The binder covered a patch of Siphonobacter dihydrofolate reductase formed mainly by loops. One stretch was largely nonpolar, another held a proline between two aspartates, and a third contributed a further aspartate. The binder was a helical miniprotein of 84 residues.

Target sequence: MKITLVAAMDEHRLIGNHGILPWPFLPNDHAHVERLIAGKKTIMGRKSYDTPDRIWSKAGNIVVTSQPNYQVDPGFLVMNSIDEALDYYKNEEEVMVLGGAQIYSETLPKAHVLELTLIHGQFKGDAYFPEFSTDVFELIHRQDHPQDDKHSVAYSFLTYQRR

Starting binder: SRERRRVEGAFALLGRRLRSPAQREAAEILLEKVQENGQPRRVLQWVSDPDKQMILIPFFMYYGLSEAQARELFEELKAAVEAQ

All structures and binding effects described here were model predictions, not experimental findings.

K33L+F59Y was called worse than the starting design by the model. The binder's Lys33, on helix 2, had formed a salt bridge with target Asp53, while its Phe59, on helix 4, had rested against target Pro52 and Asp53. The mutant could not be placed reliably, so neither the lost charge nor the added hydroxyl could be singled out. Both mutations were dropped.

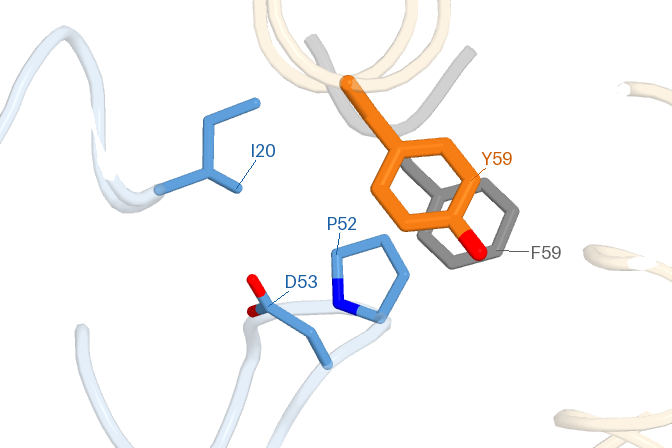
F59Y beside target Ile20, Pro52 and Asp53, with the old side chain in gray, the new one in orange and target residues in blue. In every panel, a dashed line is a polar contact in that particular model; the text counts only contacts that most of the models share.

With N37H introduced, predicted binding held about steady. Asn37, on binder helix 2, had hydrogen-bonded to target Trp56 and the backbone of target Pro52. Histidine kept the Trp56 bond and traded the other for packing against Trp56, plausibly an even exchange. The starting design stayed in place.

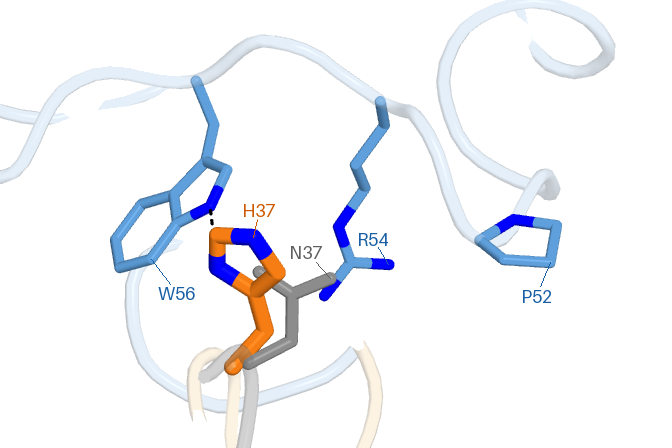
N37H with target Pro52, Arg54 and Trp56.

Per the model, binding after R41Q+F59L moved downward. Arg41, on binder helix 3, had only grazed target Asp73, whereas binder Phe59 had lain against target Pro52 and Asp53. No dependable arrangement of the complex emerged to explain the decline, and the pair was discarded.

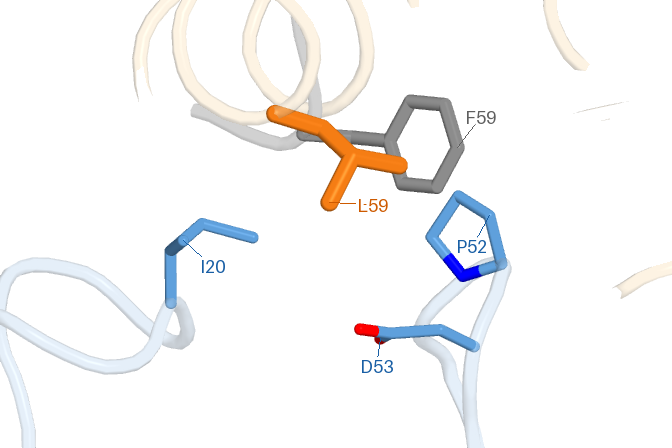
F59L with target Ile20, Pro52 and Asp53.

Y62R, set against the starting design, came out better in the prediction. Tyr62, on binder helix 4, had touched target Leu21, Trp23, Pro24 and Phe25. Arginine lay along target Ile20, Leu21 and Phe25, hydrogen-bonded to the Trp23 backbone and formed a salt bridge with Asp53, while its own backbone bonded to that of Phe25. A long, flexible side chain with a polar tip apparently suited this meeting of nonpolar and acidic loops. The mutant became the best design so far.

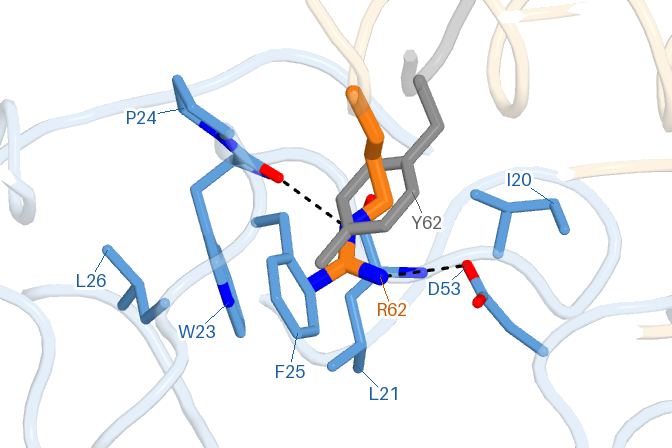
Y62R among target Ile20, Leu21, Trp23, Pro24, Phe25 and Asp53.

R62M was likely a wash, according to the model. Methionine gave up the salt bridge and the bond to target Trp23, but kept the backbone bond to target Phe25 and packed against Ile20, Pro24, Phe25 and Asp53. This suggested that fit and backbone pairing mattered more here than positive charge. The binder kept Arg62.

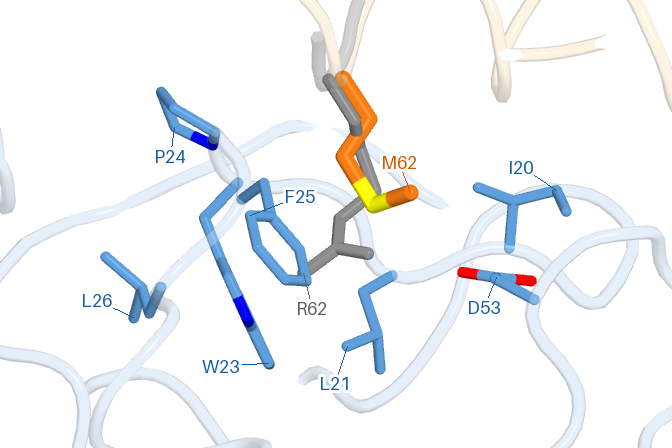
R62M among target Ile20, Leu21, Trp23, Pro24, Phe25 and Asp53.

For R42Y+F59L, the computed call was no real difference from the best design so far. Arg42, on binder helix 3, had engaged target Tyr49 and Asp50; tyrosine hydrogen-bonded to Asp50 and leaned on target Thr51 and Pro52. Binder Leu59 still reached target Ile20 and Pro52, but not Asp53. Among other shifts, binder Glu25 gained a salt bridge to target Lys150 and binder Lys33 lost its own to Asp53. Gains may have offset losses, and neither mutation was kept.

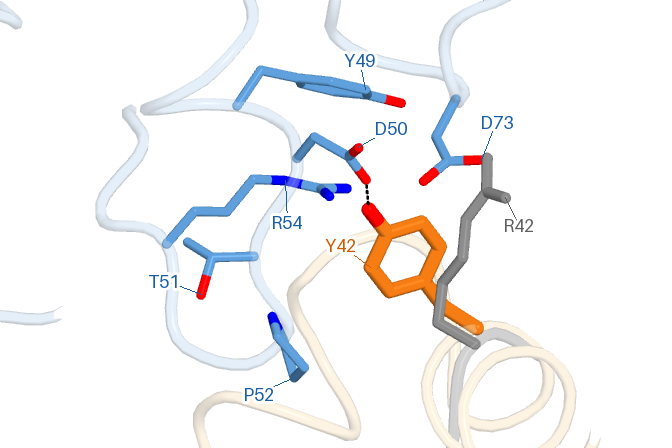
R42Y near target Tyr49, Asp50, Thr51 and Pro52, with the old binder laid onto the new pose.

Introducing L30V left modelled binding roughly unchanged. Leu30, on binder helix 2, had touched target Pro52, while the shorter valine made no lasting contact. Binder Lys33 and Tyr63 let go of target Asp53, but binder Lys33 and Ile55 found new contacts with Pro52, perhaps in compensation. Leu30 stayed.

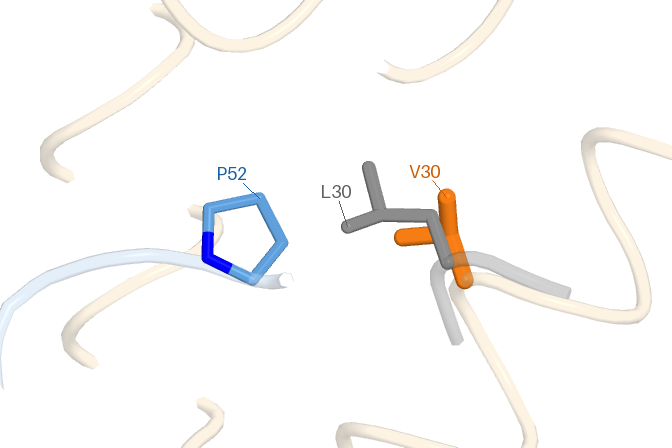
L30V beside target Pro52.

After N37G, predicted binding moved neither up nor down. Binder Asn37 had been touching target Arg54 and hydrogen-bonding to target Trp56. Glycine bonded to Arg54 through its backbone instead, and binder Arg41 gained a salt bridge with target Asp73. The side chain at 37 seemed dispensable, though the mutation was not carried forward.

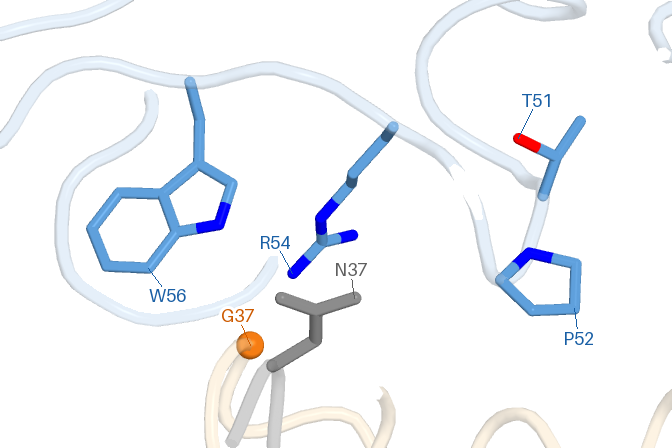
N37G with target Thr51, Pro52, Arg54 and Trp56.

R62E, compared with the best design so far, was predicted to be far worse. The model found no convincing placement for this mutant. Glutamate would have put a negative charge where binder Arg62 had paired with target Asp53 and bonded to the target's Trp23 backbone, so repulsion was a reasonable inference. Arg62 was retained.

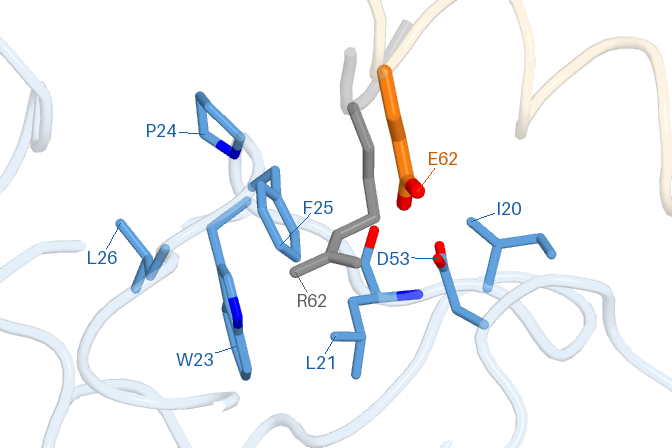
R62E among target Ile20, Leu21, Trp23, Pro24, Phe25 and Asp53.

K33L+R62H was a likely setback in the prediction. Binder Leu33 only brushed target Pro52 and Asp53. Binder His62 kept the bond to the target's Trp23 backbone and touched Ile20, Pro22 and Trp23, but no longer held Phe25. Both positions lost their salt bridges to Asp53, which may have compounded the loss at Phe25, although the two mutations' shares could not be separated. Neither was adopted.

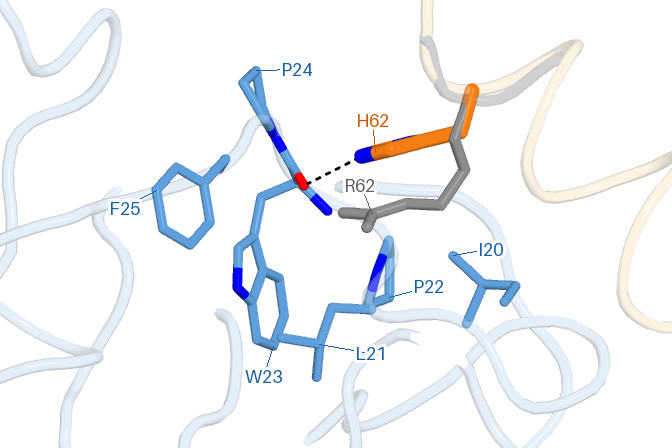
R62H near target Ile20, Pro22, Trp23 and Phe25, with the old binder laid onto the new pose.

On P58A+Y63R, the model's call was far better. Both positions lay on binder helix 4. Alanine touched target Ile20 as proline had, and arginine preserved tyrosine's contact with target Phe25 while replacing a hydrogen bond to target Asp53 with a salt bridge. The added charge pairing may have helped, as may alanine's greater preference for a helix, but neither mutation was tried alone. Together they gave the new best design so far.

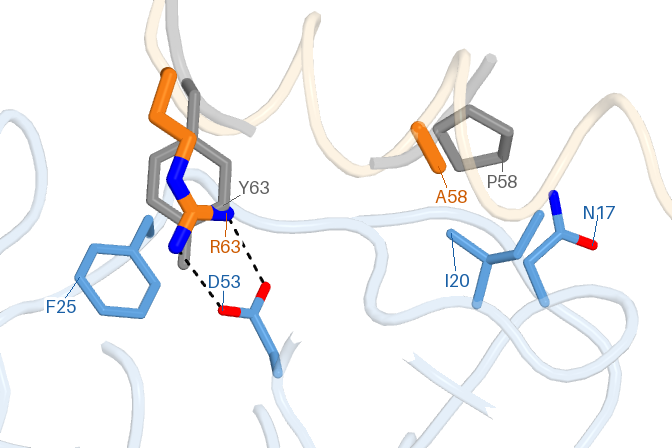
P58A+Y63R with target Asn17, Ile20, Phe25 and Asp53.

When R41Y+W46F was introduced, predicted binding became far looser. Binder position 41 made only glancing contact before and after. Trp46, on binder helix 3, had hydrogen-bonded to target Asp50 and covered Asp50, Thr51 and Pro52. Phenylalanine, smaller and lacking the ring NH, lost that bond and the Thr51 contact, and binder Arg42 also lost its bonds to target Tyr49 and Gln71. The contacts pointed toward W46F without isolating it, and the pair was rejected.

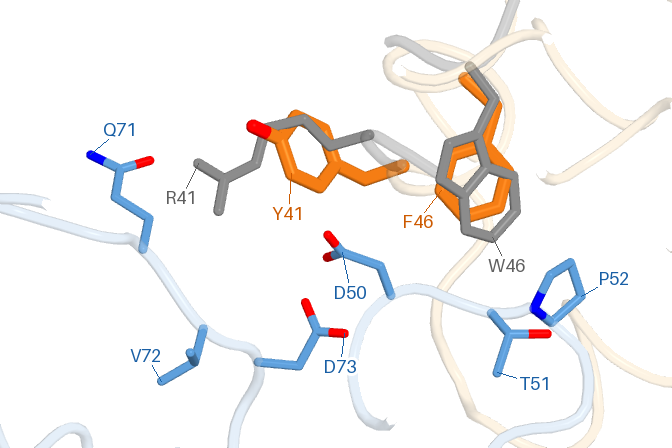
R41Y+W46F with target Asp50, Thr51, Pro52, Gln71, Val72 and Asp73.

Per the model, R42K moved binding in neither direction. Binder Arg42 had packed against target Tyr49 and hydrogen-bonded to it and to the target's Gln71 backbone. Lysine exchanged these for a salt bridge with target Asp50, seemingly of similar worth, and was not kept.

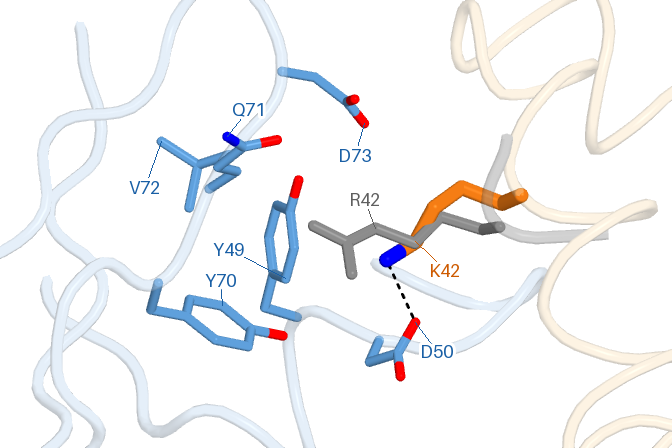
R42K near target Tyr49, Asp50, Gln71 and Asp73.

R42Q versus the best design so far was computed to be better. Glutamine kept a hydrogen bond to target Tyr49 and made one to target Asp73, in place of arginine's bond to the Gln71 backbone. Since lysine had brought no gain, hydrogen-bond geometry probably counted for more here than charge. The mutation was carried forward.

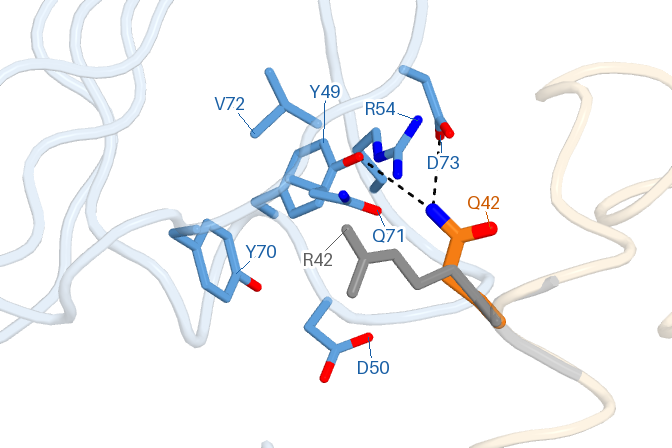
R42Q near target Tyr49, Asp50, Arg54, Gln71 and Asp73.

K52P+F59V was expected to be a severe setback. Lys52, in a binder loop, had formed a salt bridge with target Asp50, and binder Phe59 had covered target Pro52 and Asp53. Proline removes the charge and constrains the backbone, while valine offers less surface, so either could have hurt. With no trustworthy complex the cause stayed open, and both were dropped.

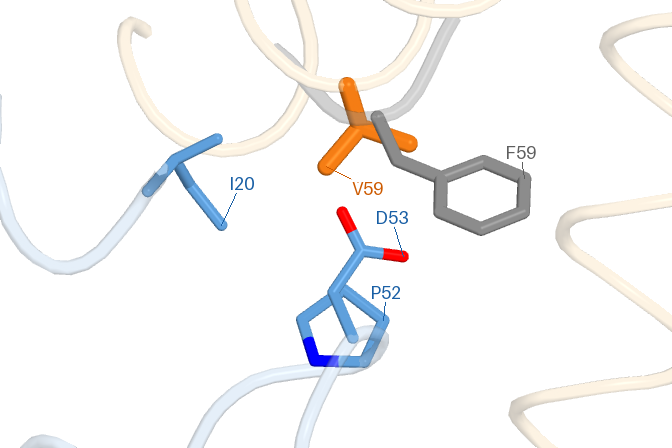
F59V with target Ile20, Pro52 and Asp53.

K33V+I55W drew a predicted call of far worse. Binder Lys33 had bonded to target His30 and touched target Pro52, whereas valine sat against target His18 and Ile20. Ile55, on binder helix 4, had skimmed target Asp50, Thr51 and Pro52; tryptophan pressed on all three and on Ile20, and bonded to the Asp50 backbone. The binder sat differently, possibly displaced by the bulky ring, so these new contacts did not simply add to the old interface. The mutant was set aside.

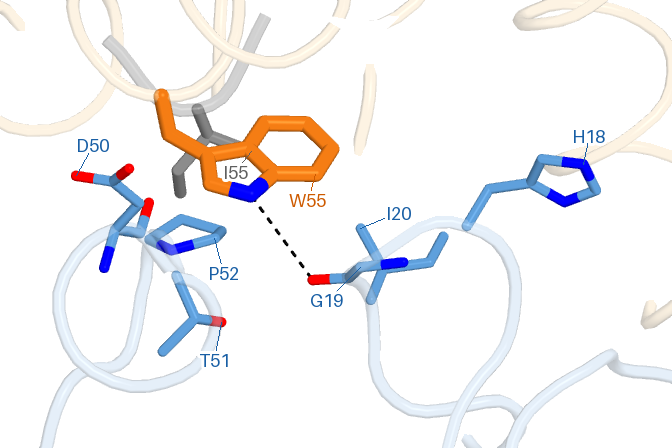
I55W near target Ile20, Asp50, Thr51 and Pro52, with the old binder laid onto the new pose.

The best design overall carried R42Q+P58A+Y62R+Y63R. It was predicted to be far better than the start, and its interface was modelled with confidence.

Final binder: SRERRRVEGAFALLGRRLRSPAQREAAEILLEKVQENGQPRQVLQWVSDPDKQMILIAFFMRRGLSEAQARELFEELKAAVEAQ

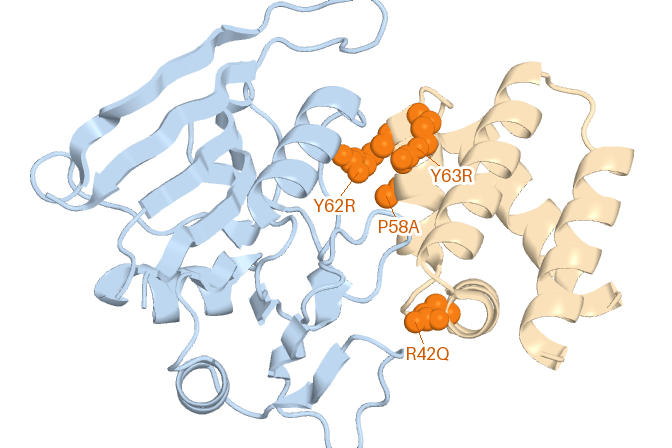
The whole final complex, with the target in pale blue, the binder in pale orange and the side chains that differ from the start as orange spheres.

The predictions favored a binder that joined the target's nonpolar Ile20 to Phe25 loop with its acidic Asp50 to Asp53 stretch. On binder helix 4, this meant long side chains at 62 and 63 that reached both target Phe25 and Asp53: arginine or methionine at 62, and arginine at 63 together with alanine at 58. On binder helix 3, they favored a neutral hydrogen-bonding glutamine at 42, facing target Tyr49 and Asp73, and keeping Trp46 over target Asp50 to Pro52. Binder Lys33, Lys52 and Phe59 appeared worth preserving, though they were changed only in double mutants and Leu59 was tolerated alongside Tyr42. Binder positions 30 and 37 were more forgiving. The clearest thing to avoid was a negative charge at 62. The predictions also went strongly against the pairs that shrank Trp46, combined a loop proline at 52 with valine at 59, or put tryptophan at 55 with valine at 33.